The starting design was a 90-residue helical minibinder that lay with its first and fourth helices against its target, a bacterial four helix bundle protein.

Target sequence: MFIAYEIAKELIVSLRPIVPAIKRHDADLADQLRRAAQSVLLNLGEGKKFANGNRRKHYEIAQGSANEVKAALDAAEAWGWLEVRGAEWALVDRLLAVLWKLTHAPSIQQLAPRKRP

Starting binder sequence: SVEELEKLVKKMIKLPPKKIYLKILKELKKFAKEEYKKGKITEKELKEMVSKSDKVAEEAKKSDKYTEELKKAEADLYDIIDKLIEKLSQ

Predicted structure:
Amino acid sequence: MFIAYEIAKELIVSLRPIVPAIKRHDADLADQLRRAAQSVLLNLGEGKKFANGNRRKHYEIAQGSANEVKAALDAAEAWGWLEVRGAEWALVDRLLAVLWKLTHAPSIQQLAPRKRP
Amino acid sequence: SVEELEKLVKKMIKLPPKKIYLKILKELKKFAKEEYKKGKITEKELKEMVSKSDKVAEEAKKSDKYTEELKKAEADLYDIIDKLIEKLSQ
């Protein structure tokens, strides 16, 4: 869990110039992006407190929030509001890959959230 | 020490240039060998660290792009590192 937390912090740092760039076009999307990124970090921090199903539940919420970050970036890119891809794209992809491992989803089991590309 | 591992990880996740990234992977392997010599990790854990670090290095050398193969190799390595950090912090 150390790595996911550190990546989430670096993701927020990478989004510092991105959130204002999006806000110039769509304040609601920018606010959604900012809140989603913060939610990843907060749920990872909350999940540390547990050693059971509550830990996984918080990690699953963090995973959903990280997916939301990617979707907001995808939307902003599709609208043409982002000129050049920066570190945020690699960081969110790394974060999603690590979060998938933390939720410990067997490939054919119905235990954890479905894995995503 | 666990602090040394954490420091290497923090450098690695900042997306350094390829040359520096490859050096960090070598330092991860050196760290694992030293911890094994100290009896702090098992032979299996050493082999996993070496194997996963080598796989990331291999994929990083094949392309300058962040390929799906590189992404998967990184996730596998990160999973092992997280487990070691938790173990070494006890």

On binder helix 1, Val9 and Ile13 covered the target's Phe2, Ile3, Glu6, Ile7 and Glu10. On helix 4, Tyr78 spanned target Ile3 and Val98, while Glu74, Asp76 and Asp82 made polar contacts. Each step mutated the best design so far, called the parent. All structures and changes in binding described here were predicted by computation, and none was measured.

The first step put glutamate in place of Lys14, which lay against target Glu10, and asparagine in place of Asp82, which hydrogen-bonded to the backbone of target Met1, Phe2 and Ile3. The result was a large predicted loss, with no reliable placement of the binder. Repulsion from Glu10 and removal of a negative charge beside the target's amino terminus were both plausible causes.

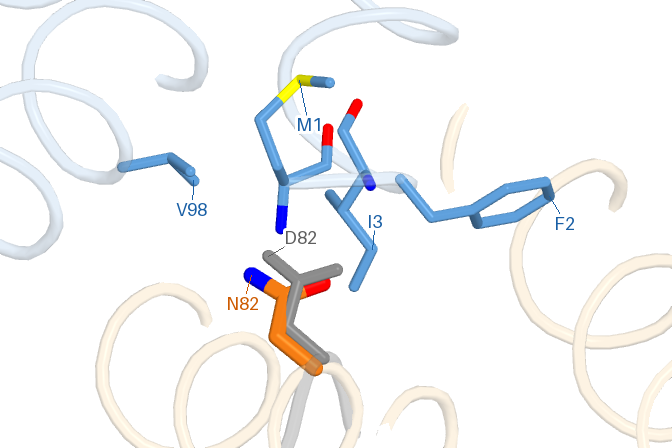
Asparagine (orange) in place of Asp82 (gray), overlaid on the parent's pose, with target Met1, Phe2 and Ile3 in blue. Here and below, any dashes link polar atoms that lie close in one sampled model; the text counts only contacts that most of the models share.

Next came asparagine in place of Lys14, tyrosine in place of Asp76 and proline in place of Asp79. Lys14 had touched target Glu10, Asp76 had a salt bridge to target Lys101, and Asp79 only grazed that lysine. The predicted loss was large, and no trustworthy complex emerged. Proline lacks a backbone amide hydrogen and may have disrupted helix 4.

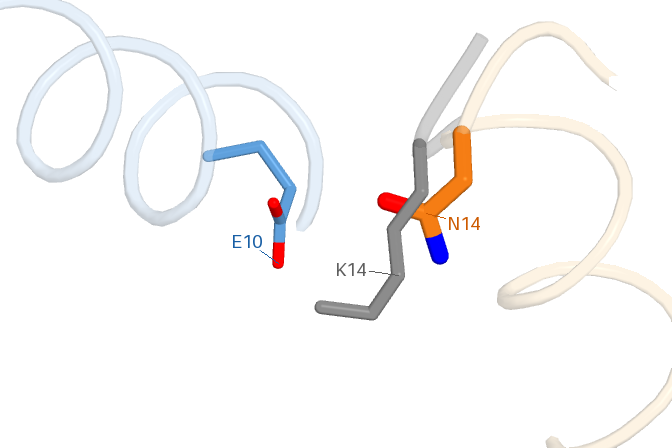
Asparagine in place of Lys14, beside target Glu10.

Step three tried arginine in place of Leu15, alanine in place of Tyr66 and threonine in place of Asp82. The leucine had rested on target Ala87, Ala90, Leu91 and Arg94, the tyrosine had hydrogen-bonded to Arg94, and the aspartate had held the target's amino-terminal backbone. A predicted loss followed. Arg15 brought positive charge close to Arg94, while Ala66 and Thr82 gave up the hydrogen bonds, so any of the three could have contributed.

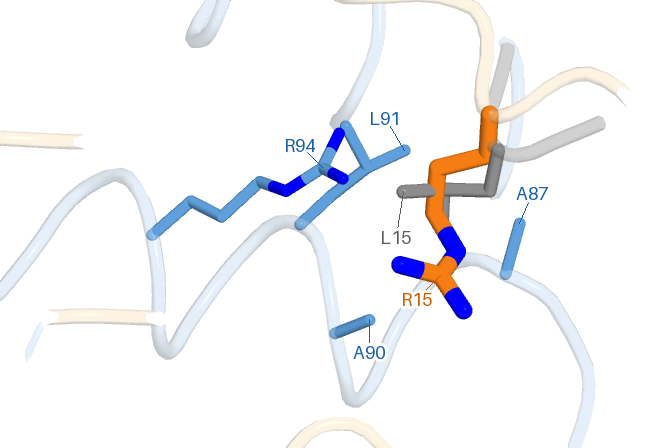
Arginine in place of Leu15, with target Ala87, Ala90, Leu91 and Arg94.

The fourth step introduced glutamate in place of Lys19, which had no lasting target contact, and phenylalanine in place of Tyr78, which sat on target Ile3 and Val98. This gave a predicted gain, and both mutations entered the parent. Phe78 kept the same partners and Glu19 stayed off the interface. The nonpolar patch may have preferred a ring without a hydroxyl, though the contacts did not settle which mutation helped.

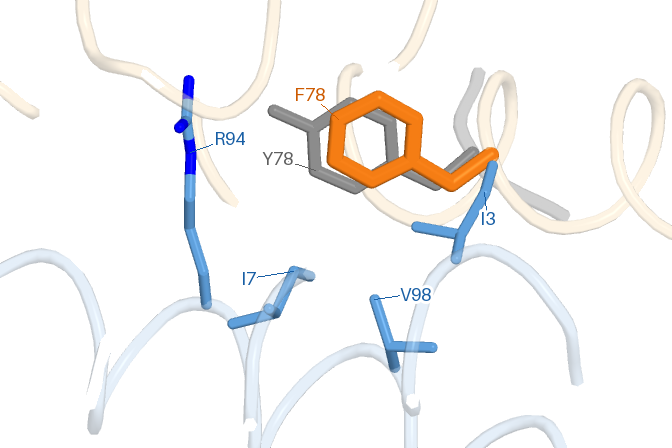
Phenylalanine in place of Tyr78, among target Ile3, Ile7, Arg94 and Val98.

The new parent received glutamate in place of Lys14, arginine in place of Leu15 and tyrosine in place of Phe78. On the target, Lys14 had paired with Glu10, Leu15 had touched Ala87, Leu91 and Arg94, and Phe78 had covered Ile3 and Val98. Predicted binding suffered a large loss. Tyr78 kept the ring's partners and added others, but Glu14 lost contact and Arg15 sat near Arg94, suggesting that like charges were the main trouble.

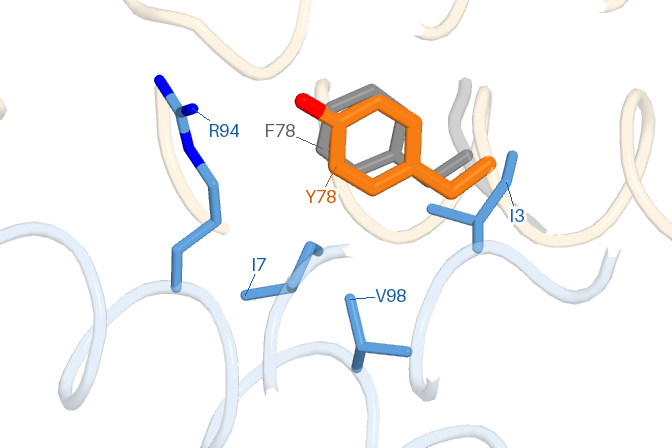
Tyrosine in place of Phe78, with target Ile3, Ile7, Arg94 and Val98.

Step six used glutamate in place of Lys71, which leaned on target Asp93 and Ala97, and asparagine in place of Asp76, the partner of target Lys101. Predicted binding was essentially unchanged, and the parent was kept. Glu71 retained its contacts despite the nearby negative charge of Asp93, and Asn76 hydrogen-bonded to Lys101. Neither original charge seemed essential.

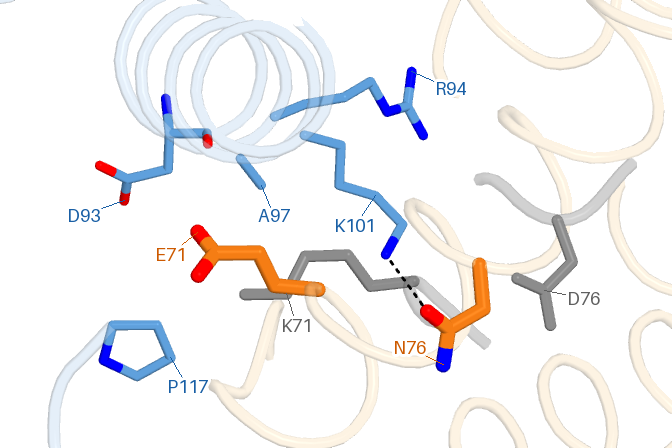
Glutamate in place of Lys71 and asparagine in place of Asp76, near target Asp93, Ala97 and Lys101.

Glutamate in place of Asp82 was then paired with alanine in place of Ile85. The aspartate had bonded to the backbone of the target's first three residues, and the isoleucine had touched target Phe2. The prediction stayed about level, so neither was adopted. Glu82 lay against Phe2 without those hydrogen bonds, and Ala85 just reached target Met1. Keeping a negative charge here may have mattered more than the exact bonds.

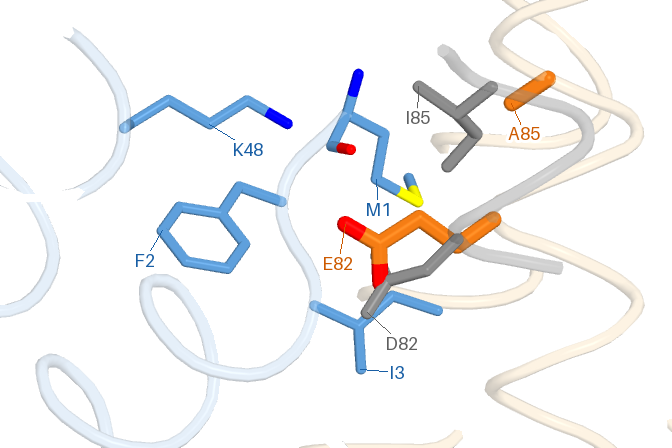
Glutamate in place of Asp82 and alanine in place of Ile85, with target Met1, Phe2 and Ile3.

In step eight the mutations were isoleucine in place of Glu6, valine in place of Ala75 and glutamine in place of Phe78. Glu6 had contacted target Phe2, Ala75 target Ala97 and Lys101, and Phe78 target Ile3 and Val98. They brought a large predicted loss and left the binding mode uncertain. Polar glutamine probably suited the hydrophobic patch poorly, and branched valine may have crowded the helices.

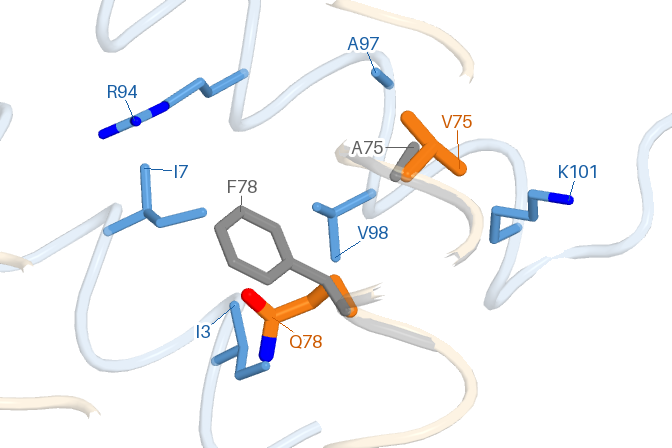
Glutamine in place of Phe78 and valine in place of Ala75, overlaid on the parent's pose, with target Ile3, Ala97, Val98 and Lys101.

Step nine placed glutamine in place of Tyr66, which now only brushed target Ala90, Asp93 and Arg94, and alanine in place of Glu74, which formed a salt bridge with Arg94. The outcome was a predicted loss. Gln66 hydrogen-bonded to Arg94, but Ala74 had no stable contact. The neutral bond apparently could not replace the charge pair.

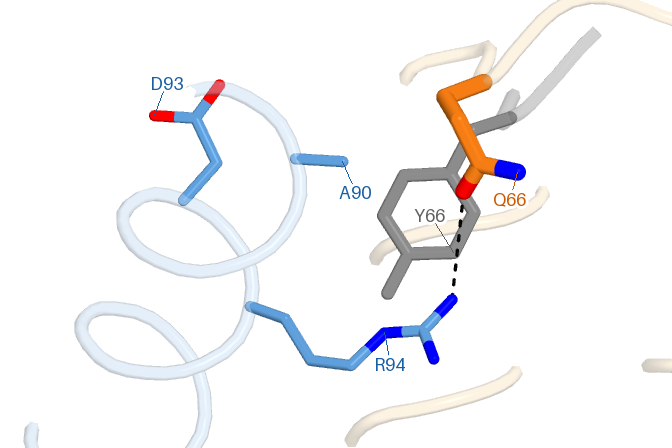
Glutamine in place of Tyr66, near target Ala90, Asp93 and Arg94.

The tenth step changed two residues that lacked persistent target contacts, with lysine in place of Glu48 on helix 3 and methionine in place of Lys72 on helix 4. A predicted gain made this the parent. Lys48 remained off the interface, Met72 lightly touched target Ala97 and Trp100, and helix 1 contacts moved from target Phe2 to Met1. Methionine may have suited that nonpolar edge, but such light contact was an incomplete explanation.

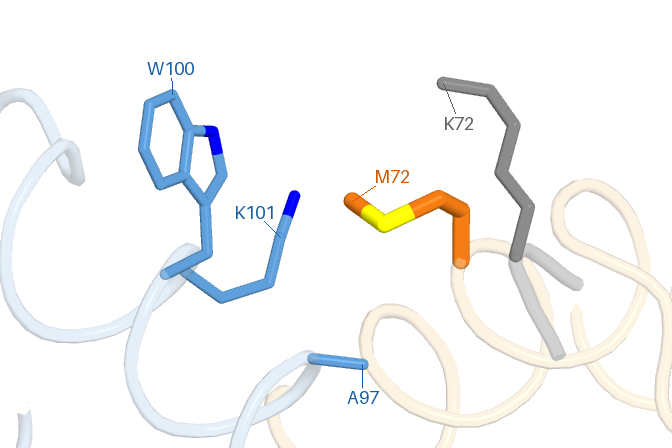
Methionine in place of Lys72, with target Ala97, Trp100 and Lys101.

Then came phenylalanine in place of Met12, alanine in place of Ser53 and phenylalanine in place of Lys71. Met12 had a backbone hydrogen bond to target Arg94, Ser53 was off the interface, and Lys71 had a salt bridge to target Asp93. All three were carried forward on a predicted gain. Phe71 spread across target Ala90, Asp93 and Arg94, whereas Phe12 only skimmed Arg94 and Ala53 found no partner. The ring at 71 plausibly improved packing, although the other two could have helped the binder's own fold.

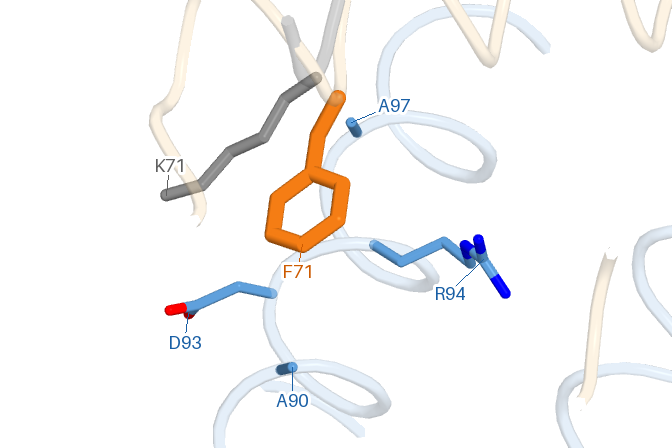
Phenylalanine in place of Lys71, with target Ala90, Asp93, Arg94 and Ala97.

Step twelve combined glutamine in place of Glu74, the charge partner of target Arg94, with tryptophan in place of Ala75, which sat against target Val98 and Lys101. Together they produced a predicted loss. Trp75 also reached target Ile3, Ala4 and Leu102, but binder Phe78 came away from Arg94 and Val98, and Gln74 scarcely met Arg94. The added contacts probably did not repay the lost salt bridge and ring packing.

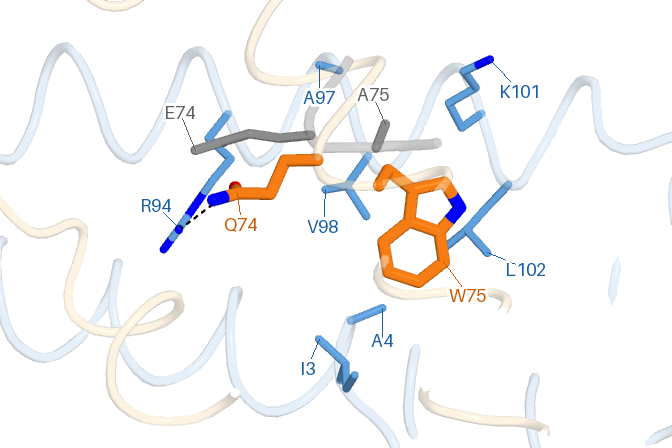
Tryptophan in place of Ala75 and glutamine in place of Glu74, with target Ile3, Arg94, Val98 and Lys101.

The next variant had isoleucine in place of Val9 and leucine in place of both Tyr66 and Phe71. On the target, Val9 had touched Met1 and Ile3, Tyr66 had touched Ala90, and Phe71 had covered Ala90, Asp93 and Arg94. The prediction showed a loss. Ile9 traded Met1 for target Phe2, and Leu66 kept Ala90, but Leu71 no longer reached it. Reduced coverage at 71 was one possible cause.

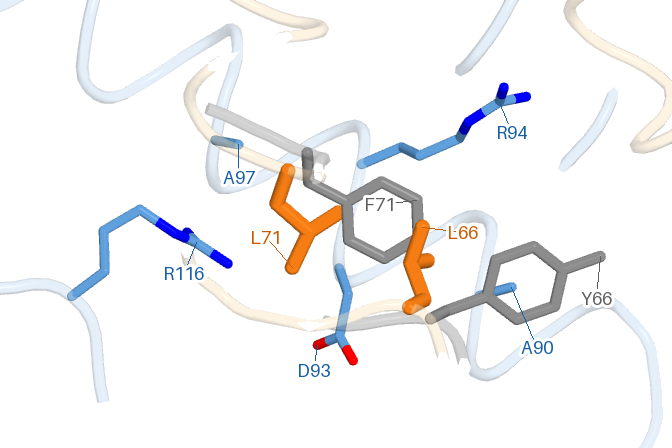
Leucine in place of both Phe71 and Tyr66, near target Ala90, Asp93 and Arg94.

Step fourteen put valine in place of Glu6, a neighbor of target Met1, and methionine in place of Asp76, still paired with target Lys101. Neither a clear gain nor a loss was predicted, and the parent stood. Val6 and Met76 lay against the same partners, while binder Asp79 took up a salt bridge to Lys101, perhaps compensating.

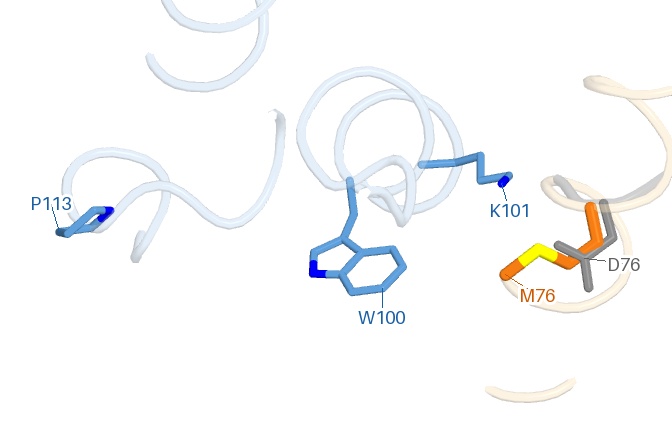
Methionine in place of Asp76, near target Trp100 and Lys101.

Isoleucine in place of Glu74 and glutamate in place of Asp76 then altered the residues bridging to target Arg94 and Lys101, respectively. A large loss was predicted. Ile74 hardly touched Arg94, and Glu76 held no regular contact. Since earlier variants had tolerated losing the bridge at 76, the mutation at 74 was the likelier cause.

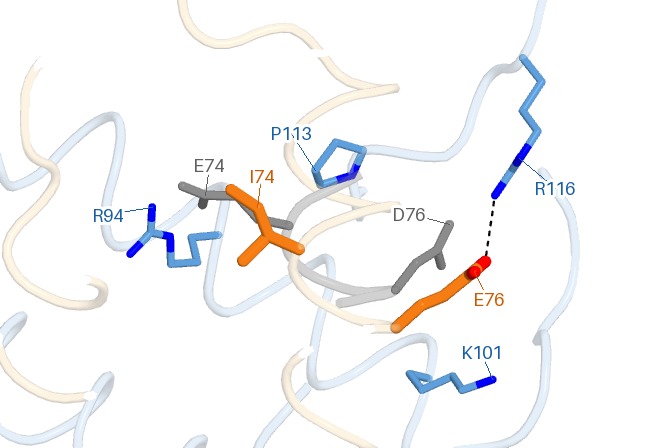
Glutamate in place of Asp76 and isoleucine in place of Glu74, with target Arg94 and Lys101.

Step sixteen introduced asparagine in place of Met72, by now settled on target Ala97, Trp100 and Lys101, and leucine in place of Asp82, which touched target Phe2 and bonded to the Ile3 backbone. The predicted loss was large, with no dependable pose to inspect. Removing the carboxylate at 82 probably hurt, and a shorter, polar residue at 72 may have added to the cost.

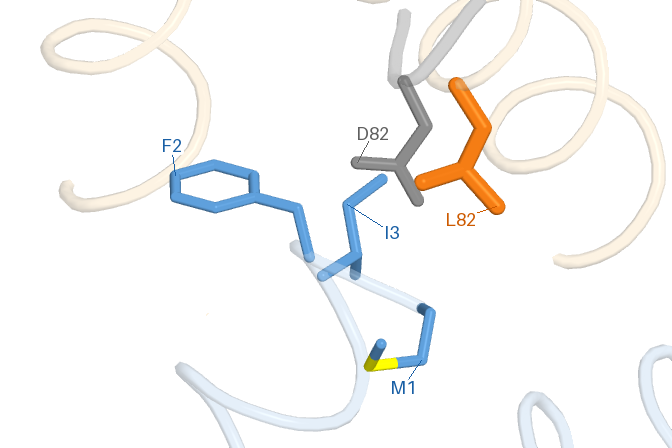
Leucine in place of Asp82, beside target Met1, Phe2 and Ile3.

Another variant carried glutamine in place of Glu6, proline in place of Lys10 and leucine in place of Phe78. Glu6 and Lys10 had touched target Met1, and Phe78 had contacted target Ile3, Ile7, Arg94 and Val98. It registered a predicted loss. Gln6 stayed on Met1, Pro10 lost contact, and Leu78 retained only Ile3. Both sparser packing and a proline within helix 1 could have been responsible.

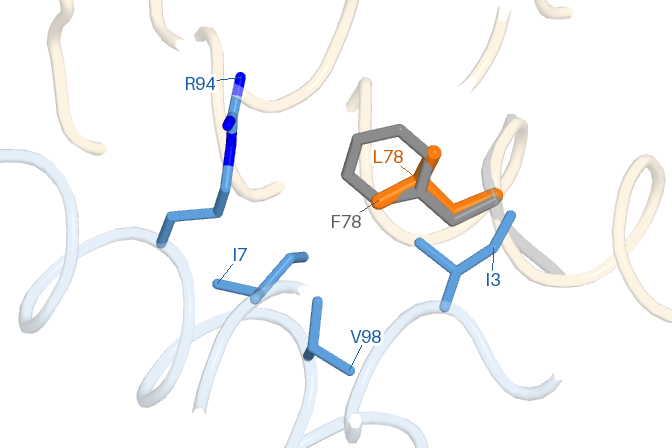
Leucine in place of Phe78, with target Ile3, Ile7, Arg94 and Val98.

Step eighteen repeated leucine in place of Phe78, on that same patch, alongside tyrosine in place of Ile13. The isoleucine had nestled against target Glu6, Ile7 and Glu10, with a backbone hydrogen bond to target Arg94. This time the predicted loss was large, and the binder could not be placed with confidence. Tyrosine may have been too bulky, compounding the removal of the ring at 78.

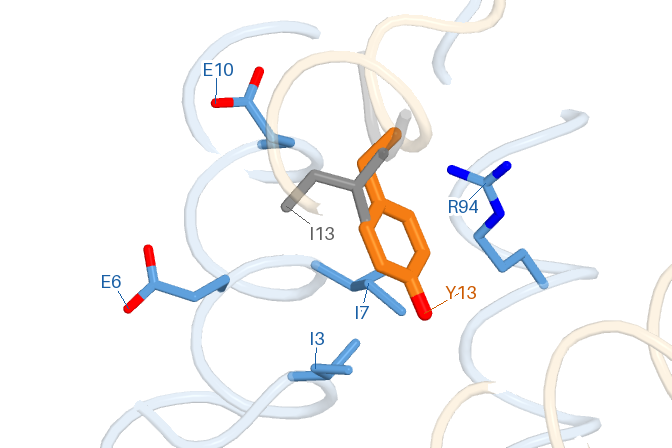
Tyrosine in place of Ile13, overlaid on the parent's pose, with target Glu6, Ile7, Glu10 and Arg94.

Step nineteen tried valine in place of Asp82, which engaged target Phe2 and Ile3, and tyrosine in place of Lys83, which had no consistent partner. The pair caused a large predicted loss. Val82 touched Ile3 without the hydrogen bond, Tyr83 stayed off the interface, and binder Phe78 lost target Ile7 and Arg94. The missing carboxylate was again the likely reason.

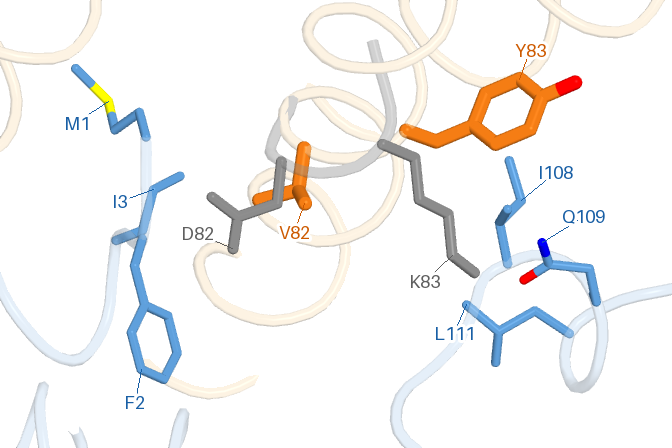
Valine in place of Asp82 and tyrosine in place of Lys83, with target Met1, Phe2 and Ile3.

The best design overall was the one from step eleven, with a large predicted gain over the start and a confidently modelled interface. Its mutations gave it Phe12, Glu19, Lys48, Ala53, Phe71, Met72 and Phe78.

Final binder sequence: SVEELEKLVKKFIKLPPKEIYLKILKELKKFAKEEYKKGKITEKELKKMVSKADKVAEEAKKSDKYTEELFMAEADLFDIIDKLIEKLSQ

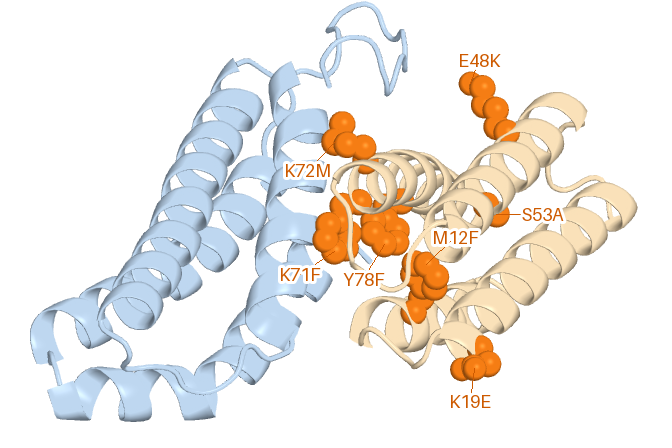
The whole final complex, with the target pale blue, the binder pale orange and side chains that differ from the start as orange spheres.

Because mutations always came in groups, preferences at single positions remained inferences. The predictions favored a hydrophobic center, with binder Phe78 on target Ile3, Ile7 and Val98, supported by aliphatic residues at 9, 13 and 15 and a small one at 75. They also favored extending that surface with an aromatic ring at binder position 71, over target Ala90 to Arg94, and methionine at 72, beside target Trp100.

Around this center, the predictions favored an acidic residue at binder position 82 by the target's amino terminus, glutamate at 74 for target Arg94, and lysine at 14 for target Glu10, while binder positions 6 and 76 were more forgiving. They disfavored a positive charge at 15 or a negative one at 14, uncharged residues at 74 or 82, bulky rings at 13 or 75, removal of the ring at 78, and proline within either contacting helix.